The starting design is a minibinder of 80 residues that lays two helices against a helical face of a SLATT domain-containing protein from Breoghania sp. L-A4. Every structure and outcome here is predicted; none comes from a binding measurement.

Target sequence: MARSPDPLDQEATRIGRRLDRFEAHGDLAQLPTAALLDQVLATRKTLNEANQLCVRHDQAMPSAIWFFVSVGSGFGSLFFMEPTLASVAITAGGVAGAFKSLYDRGRHLLIEQRYLGLYWRANAHREALAVEMHRRGIRY

Starting design: GPPFPSEEELEAVVAVLIDRIKNEGDPLDRGMVKSFLIFAIAVVEKIKRLREENGDGDDSEITEALDELLEALEELLALV

Computed backbone of the complex, before any changes:
């Protein structure tokens, strides 16, 4: 077994399952006040966890330096070296490196959209709880 | 690196990069995508030139594939 799960992906899955349980109730007005207050605390924790997930993911954004090195070396080889086996290898490596760098950045952005979705789900639930708490005349 | 991505994964990655360029106006993502497309076009054009110099330009299947690729790359560049 060579597979190592990404810790951020595991955290995202855990947050998603917790949000699924929060959303399963449907109508917060039917919860006892004690259960509602417990959900306020759990939702604040979940919102903070989702925010930290987004921050940690953003801190891991792939650097663009490798992309521009790949393009620069490949472009330089293409126009300023005679066609030899070495110059072809550098050009091919430049194409591959530039593609991989751009692909990795795009995939990072896709995952960011997922993590932001968890944040907005937690925030939507927090707002729903706030509306119900206000309706009951409870300050928190 | 990992093996080649699926067509669906590639389409998703392309879509998010385009969305970020158009909706967020991110100059780094725009510059990266533009630079890659300009570089790729230059590579395809060089391949066509070398094939013409070697007398291989009459192979209609390969020439047509290179022209289709070049057209697709230029269309993508115009969107960015």
């Amino acid at each position: 077994m060579a597979r190592s799960p990404d810790p951020l992906d595991q955290e995202a899955t855990r947050i998603g399952r917790r949000l699924d349980r929060f959303e399963a109730h449907g109508d917060l007005a039917q919860l006892p006040t004690a259960a509602l207050l417990d959900q306020v605390l759990a939702t604040r924790k979940t919102l903070n966890e989702a925010n930290q997930l987004c921050v940690r993911h953003d801190q891991a954004m792939p650097s663009a330096i490798w992309f521009f090195v790949s393009v620069g070396s490949g472009f330089g080889s293409l126009f300023f070296m005679e066609p030899t086996l070495a110059s072809v290898a550098i050009t091919a490596g430049g194409v591959a490196g530039a593609f991989k760098s751009l692909y990795d950045r795009g995939r990072h952005l896709l995952i960011e959209q997922r993590y932001l979705g968890l944040y907005w789900r937690a925030n939507a639930h927090r707002e729903a709880l706030a509306v119900e708490m206000h309706r009951r005349g409870i300050r928190y | 690196g990992p093996p080649f991505p699926s067509e669906e994964e590639l389409e998703a990655v392309v879509a998010v990069l385009i969305d970020r360029i158009k909706n967020e106006g991110d100059p780094l993502d725009r510059g990266m995508v533009k630079s890659f497309l300009i570089f790729a076009i230059a590579v395809v054009e060089k391949i066509k030139r070398l094939r013409e110099e070697n007398g291989d330009g009459d192979d209609s299947e390969i020439t047509e594939a290179l022209d289709e690729l070049l057209e697709a790359l230029e269309e993508l560049l115009a969107l960015v």

The binder's first helix runs along the target from Phe99 to Leu110. Its second crosses a largely hydrophobic surface that includes target Phe67, Phe68 and Phe75, and its Asp29 forms a salt bridge with target Arg105. Each mutant below is compared with the parent sequence, meaning the best design so far, and edits always refer to the binder.

Imagine changing only Phe39→Asp, where a ring on the second helix lies against target Val71, Gly74, Phe75, Gly94 and Val95. How would affinity compare? It is predicted to be far lower, and no reliable bound arrangement emerges. Burying a charge in this greasy hollow probably costs too much, since it loses water and finds no partner.

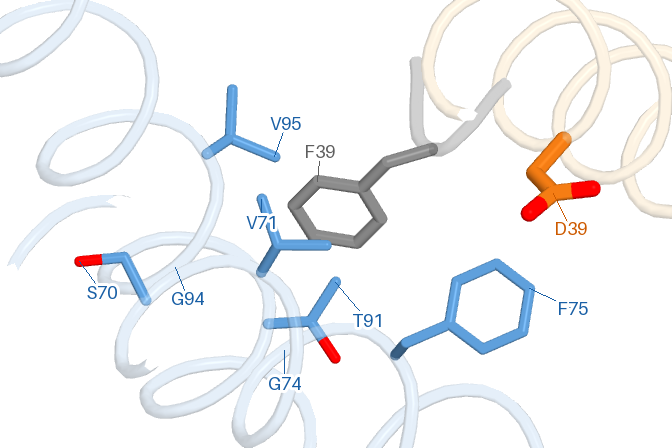
Phe39→Asp on the parent's pose near target Val71, Phe75 and Val95, with the old side chain gray, the new one orange and target residues blue. Each close-up shows one of several predicted models, with close polar atoms joined by dashes; the text goes by what most predictions agree on, which may be fewer bonds.

Leu17, on the first helix, touches target Leu102 and Gly106. Where does Leu17→Phe land? Above the parent in predicted affinity, so it becomes the new parent sequence. The ring keeps both contacts and adds target Arg105 and Leu109. Glycine leaves room on a helix surface, and the larger side chain seems to fill it well enough to outweigh some lost contacts at binder Glu9 and Leu10.

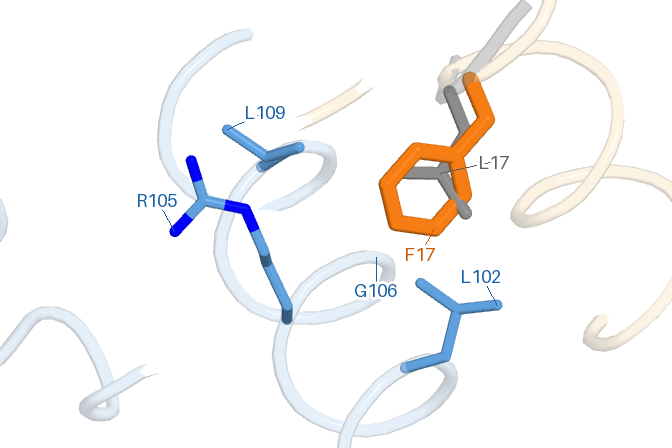
Leu17→Phe beside target Leu102, Arg105, Gly106 and Leu109.

Can Pro5→Glu/Arg20→Gln/Phe39→Lys out-bind the parent? Pro5 rests on target Tyr103, Arg20 touches target Leu109 near the like-charged Arg105, and Phe39 fills its hollow. The prediction falls far short, with no dependable pose. Another charge at position 39 is the natural suspect, though the companion edits may contribute.

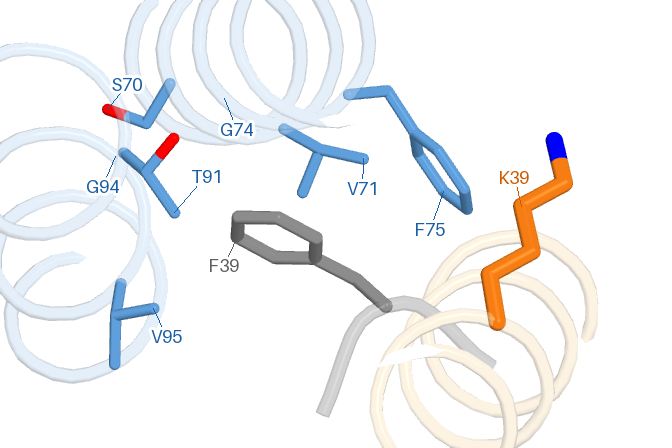
Phe39→Lys on the parent's pose near target Val71, Phe75 and Val95.

Does Pro2→Glu/Val13→Ser/Val16→Ile reduce binding? Pro2 has no lasting contact, while the valines together cover target Tyr103, Gly106, Arg107, Leu109 and Leu110. Yes, predicted binding drops sharply, and the binder's placement becomes uncertain. Serine may be too small and polar, or isoleucine too bulky; this mutant cannot separate the effects.

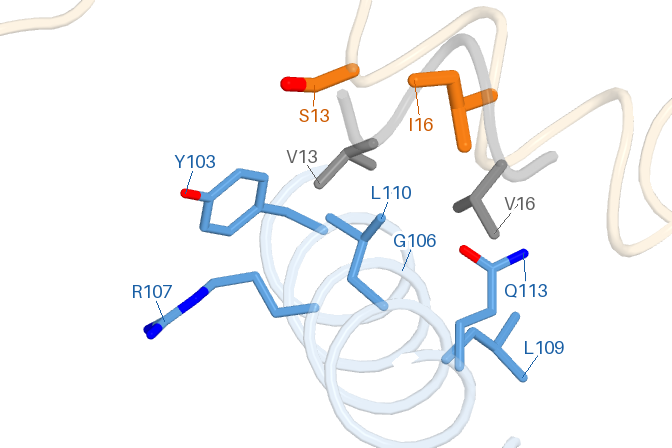
Val13→Ser/Val16→Ile on the parent's pose near target Tyr103, Gly106 and Leu110.

Suppose the only edit is Val16→Ala, trimming the side chain that meets target Gly106, Leu109 and Leu110. How does affinity compare? It is computed to be far lower. Alanine reaches only Leu110, and a new salt bridge from binder Arg20 to target Glu112 does not make up the loss. Valine's branches probably supply the snug fit between these helices.

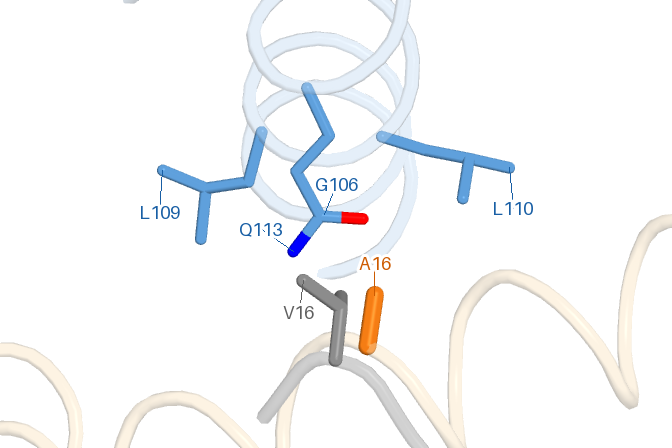
Val16→Ala beside target Gly106, Leu109 and Leu110.

Where does Ile38→Thr land, given that the isoleucine leans on target Phe75? On par with the parent, by prediction. Threonine lets go of Phe75, while binder Val43 settles against target Leu78. The isoleucine's contact appears dispensable, but a tie leaves the parent in place.

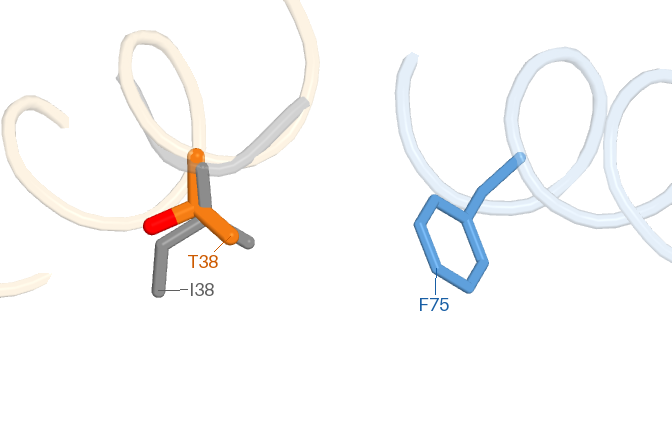
Ile38→Thr beside target Phe75.

Can Ile18→Leu, at a first-helix position with no steady hold on the target, beat the parent? No, the predictions tie. Leucine makes no lasting contact either, so a swap between similar side chains has little to change.

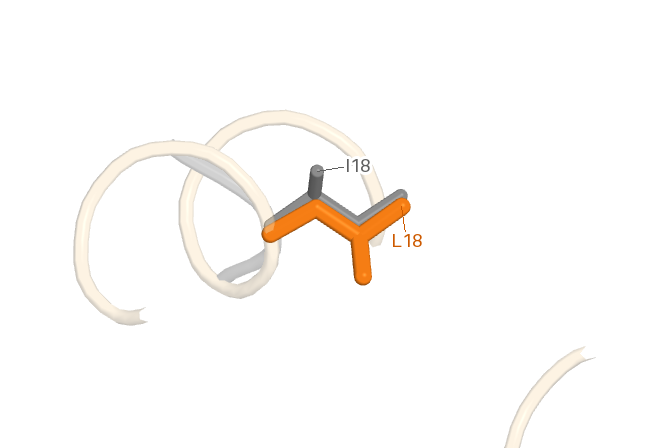
Ile18→Leu, with no target residue close enough to draw.

Does Glu9→Leu/Phe17→Ala/Val43→Ala weaken binding? Glu9 hydrogen-bonds to target Tyr103, Phe17 covers the patch around target Gly106, and Val43 grazes target Leu78, Thr91 and Val95. Yes, the predicted loss is large, and no convincing complex forms. Removing the ring plausibly empties an important space, although leucine's inability to make the hydrogen bond could also count.

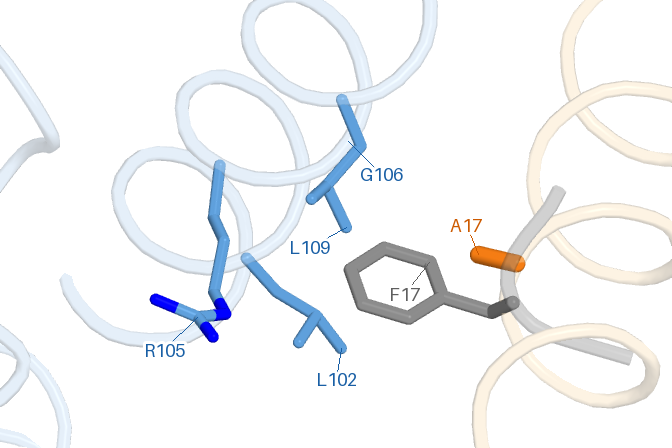
Phe17→Ala on the parent's pose near target Leu102, Arg105, Gly106 and Leu109.

Now picture Gly1→Ser/Phe17→Leu/Glu74→Leu. Binder Gly1 and Glu74 make no regular contact, while Phe17 spans target Leu102 to Leu109. What happens to affinity? It is predicted to fall. Leu17 gives up target Arg105 and Leu109, the other new residues stay unengaged, and binder Glu9 loses its hydrogen bond. This fits the earlier single edit, which favored phenylalanine over leucine.

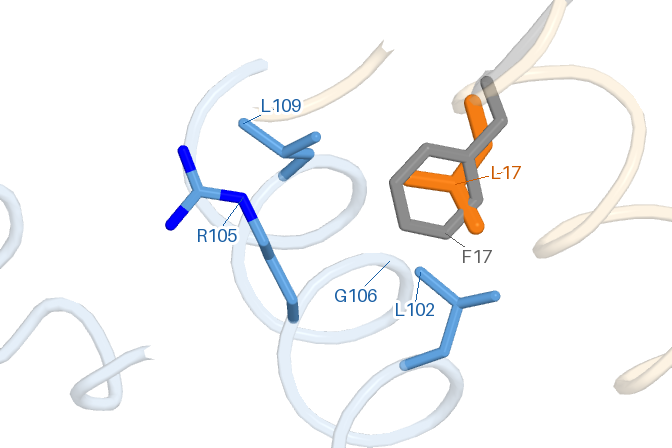
Phe17→Leu beside target Leu102, Arg105, Gly106 and Leu109.

Where does Glu9→Asp/Leu10→Thr/Ala42→Val land? The original residues meet target Tyr103, Phe99 and Phe79, respectively. The mutant comes out below the parent in predicted affinity. Asp9 trades the hydrogen bond for a salt bridge with target Arg107, and Thr10 leaves Phe99 and only brushes Tyr103. Val42 adds target Phe75 and Leu78 as binder Ile38 loses Phe75. Thinner packing at position 10 may outweigh the gains.

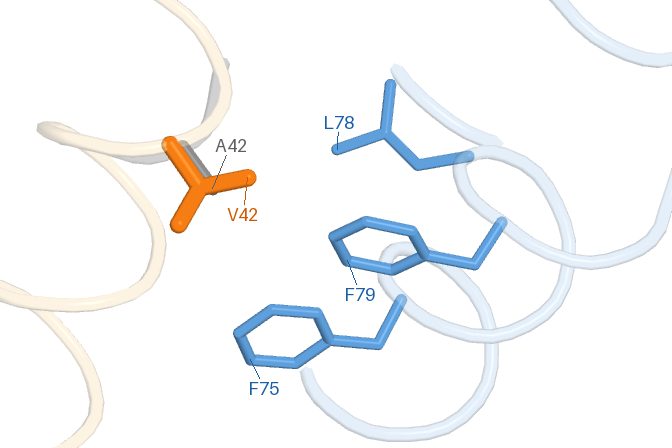
Ala42→Val beside target Phe75, Leu78 and Phe79.

Can Arg20→Val/Phe36→Ala/Phe39→Leu outdo the parent? Arg20 touches target Leu109, Phe36 nestles among target Phe67, Ala98, Phe99 and Leu102, and Phe39 occupies its hollow. No, predicted binding is weaker. Val20 loses contact, Ala36 retains only Phe67 and Phe99, and Leu39 holds target Gly74, Phe75 and Val95. Shrinking both rings probably leaves gaps, though neither edit can be blamed alone.

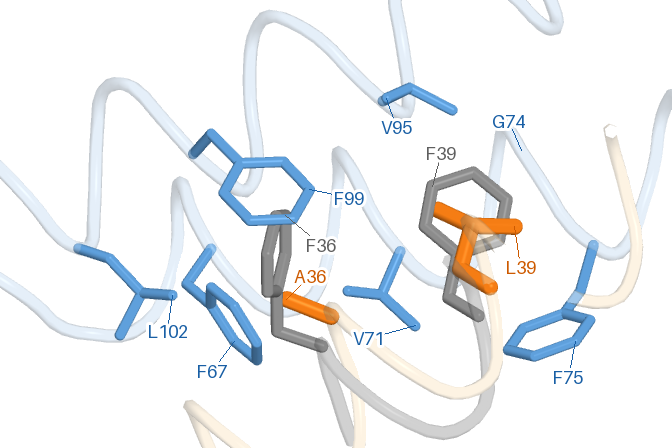
Phe36→Ala/Phe39→Leu among target Phe67, Phe75, Val95 and Phe99.

Does Phe39→Tyr, which adds a hydroxyl to the ring lying between target Phe75 and Val95, reduce binding? No, predicted binding holds, and the parent stays. Tyrosine loses target Val71 but keeps the other contacts and hydrogen-bonds to the backbone of target Thr91. The hollow seems to accept a polar tip that finds a partner, provided the ring remains.

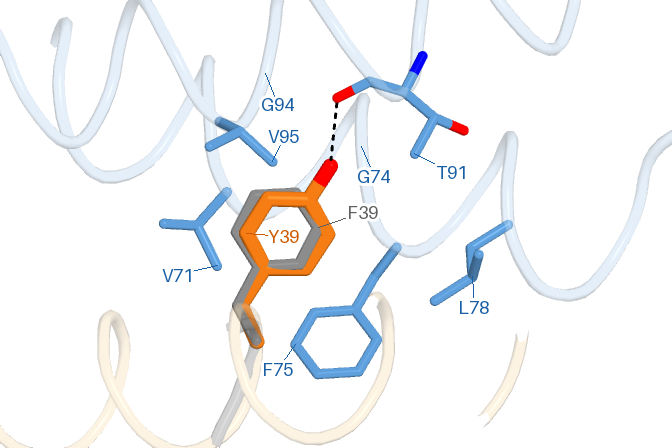
Phe39→Tyr beside target Val71, Phe75, Thr91 and Val95.

Consider Ala12→Leu/Phe17→Met/Phe39→Tyr, where Ala12 touches target Leu110 and the rings sit by target Gly106 and Phe75. How would affinity compare? The prediction is lower. Leu12 reaches nothing new, Tyr39 repeats its hydrogen bond, and Met17 keeps only Gly106, which binder Val16 loses. Since tyrosine was neutral alone, suspicion falls on the first helix, especially the flexible methionine.

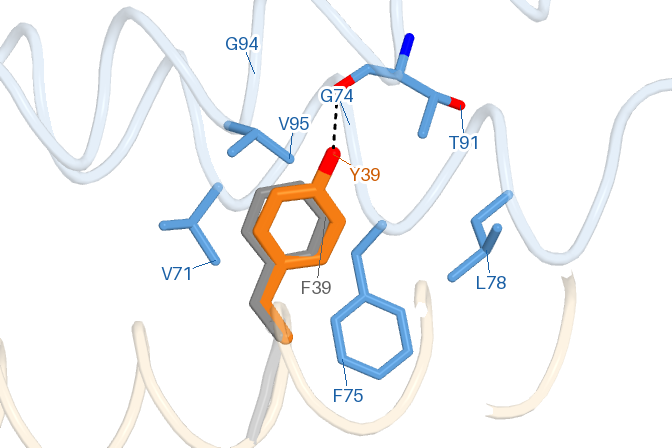
Phe39→Tyr among target Gly74, Phe75, Thr91 and Val95.

Where does Ala42→Gly land, removing the methyl group that touches target Phe79? Level with the parent in predicted affinity, so it is not kept. Glycine only skims target Leu78, which binder Val43 now engages, and binder Glu9 and Ile38 lose their contacts. This end of the interface appears forgiving.

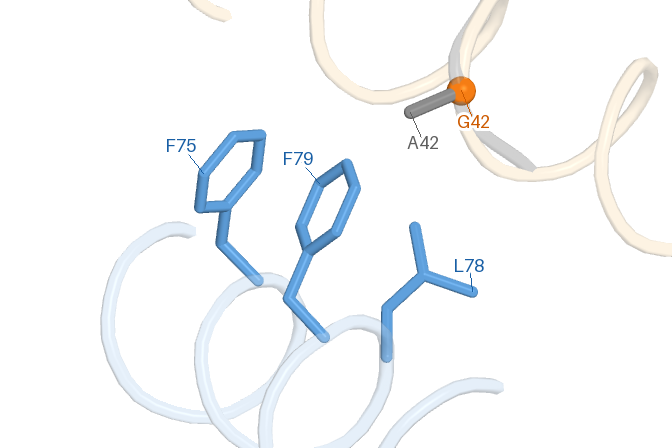
Ala42→Gly near target Phe75, Leu78 and Phe79.

Met32 sits among target Ala64, Phe67, Phe68, Leu102 and Arg105. Can Met32→Gln bind more tightly? No, it is predicted to fall far short, without a trustworthy pose. Glutamine is similar in length, so the likely problem is its polar amide in a mostly hydrophobic pocket.

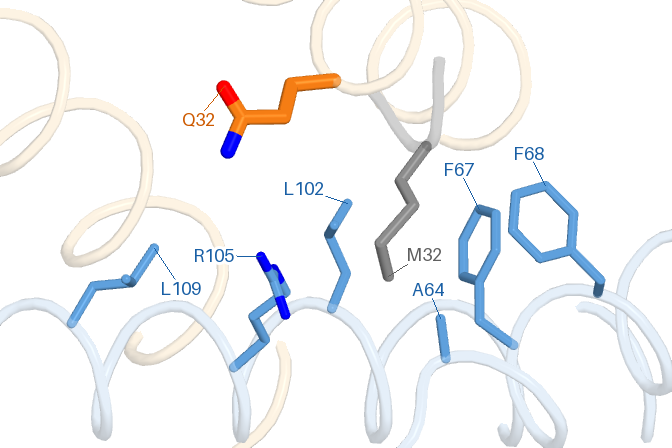
Met32→Gln on the parent's pose near target Ala64, Phe67, Phe68 and Leu102.

Does Gly31→Ile/Ile38→Thr/Phe39→Leu reduce binding? Gly31 has no steady contact, Ile38 touches target Phe75, and Phe39 fills the neighboring hollow. No, predicted binding increases, and this mutant becomes the parent sequence. Ile31 reaches target Phe68, Thr38 touches Phe75, Leu39 holds target Gly74, Phe75 and Val95, and binder Val43 engages target Leu78. Replacing glycine may both add hydrophobic contact and steady the helix, but that edit is never tested alone, so the credit is shared.

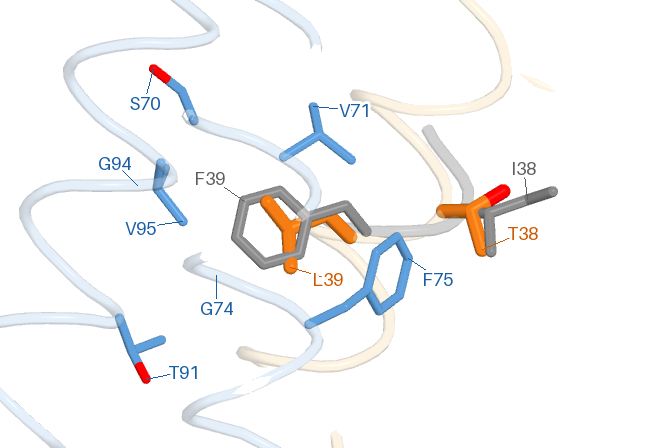
Ile38→Thr/Phe39→Leu beside target Gly74, Phe75 and Val95.

Imagine this parent with Val16→Ala/Val43→Ala/Glu45→Lys. Val16 meets target Gly106, Leu109 and Leu110, Val43 meets target Leu78, and Glu45 is unengaged. How would affinity compare? It is expected to be lower. Ala16 again keeps only Leu110, Ala43 makes glancing contacts, and Lys45 finds no partner, though binder Leu50 picks up target Pro83. The edit at 16, already costly alone, probably explains much of the decline.

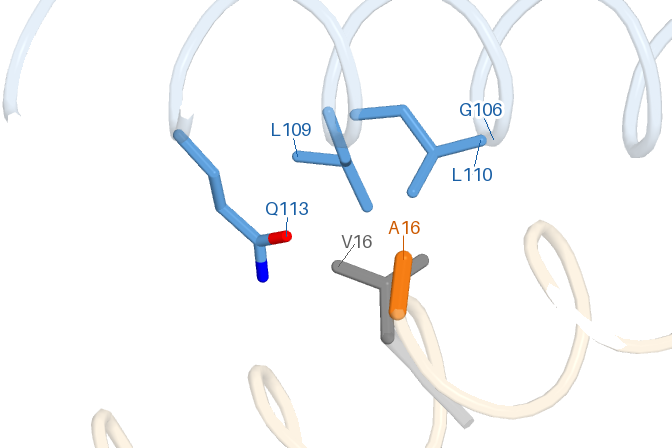
Val16→Ala near target Gly106, Leu109 and Leu110.

Where does Leu10→Ile/Phe17→Pro/Met32→Leu land? Leu10 touches target Phe99 and Tyr103, while Phe17 and Met32 both reach target Leu102 and Arg105, among other neighbors. The prediction puts it far below the parent. Ile10 keeps only Phe99, Pro17 only target Gly106, and Leu32 only target Phe67 and Phe68. Much of the packing around Leu102 disappears, and proline may also distort the first helix.

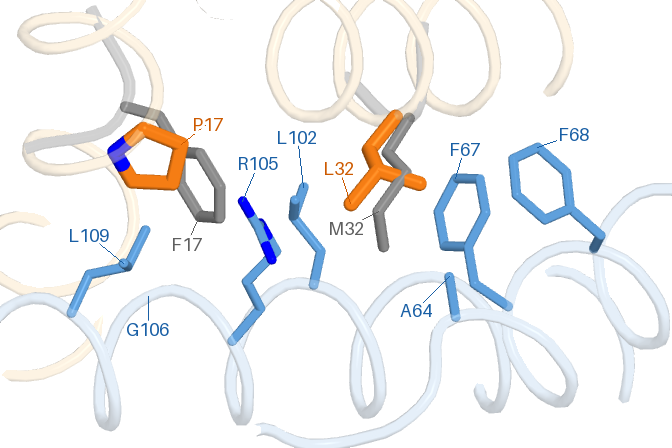
Phe17→Pro/Met32→Leu near target Phe67, Phe68, Leu102 and Gly106.

Can Leu10→Ala/Val13→Ser/Val16→Asn out-bind the parent? These residues form a hydrophobic stripe running from target Phe99 past Tyr103 and Gly106 to Leu110. No, predicted binding is far weaker. Ala10 and Ser13 merely graze the surface, and Asn16 exchanges its packing for a hydrogen bond to target Gln113. That bond seems poor compensation for the lost stripe.

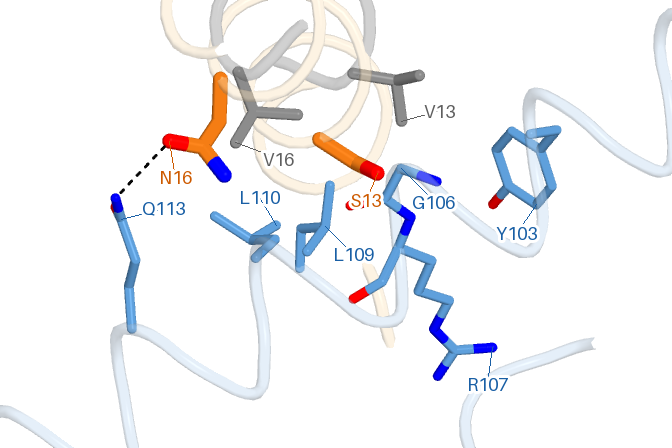
Val13→Ser/Val16→Asn near target Tyr103, Gly106, Leu110 and Gln113.

The best design overall carries Leu17→Phe/Gly31→Ile/Ile38→Thr/Phe39→Leu. It is predicted to bind far better than the start, with a confidently modelled interface.

Final design: GPPFPSEEELEAVVAVFIDRIKNEGDPLDRIMVKSFLTLAIAVVEKIKRLREENGDGDDSEITEALDELLEALEELLALV

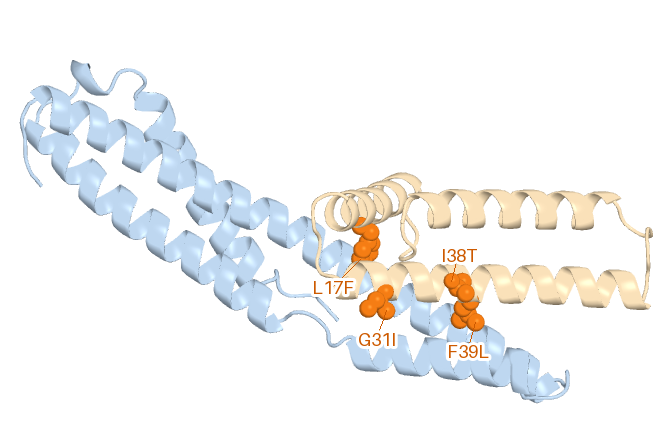
The final complex, with the target pale blue, the binder pale orange and side chains that differ from the start as orange spheres.

For this target, the predictions favor well-fitted hydrophobic side chains on both binder helices. On the first, they favor valine at 16 and phenylalanine at 17, covering target Gly106 and its neighbors. Leu10 and Val13 also look worth keeping, though they change only alongside other edits. On the second, they favor methionine at 32 and a sizeable uncharged residue at 39, where phenylalanine, tyrosine and leucine all appear workable. Phe36 and Ile31, against target Phe67 and Phe68, are supported only by combined edits. Binder positions 18, 38 and 42 tolerate the single edits tried.

The predictions argue against a charge at 39, a polar amide at 32, and shrinking the side chains at 16 or 17. New salt bridges and hydrogen bonds do not rescue the mutants that give up this central packing.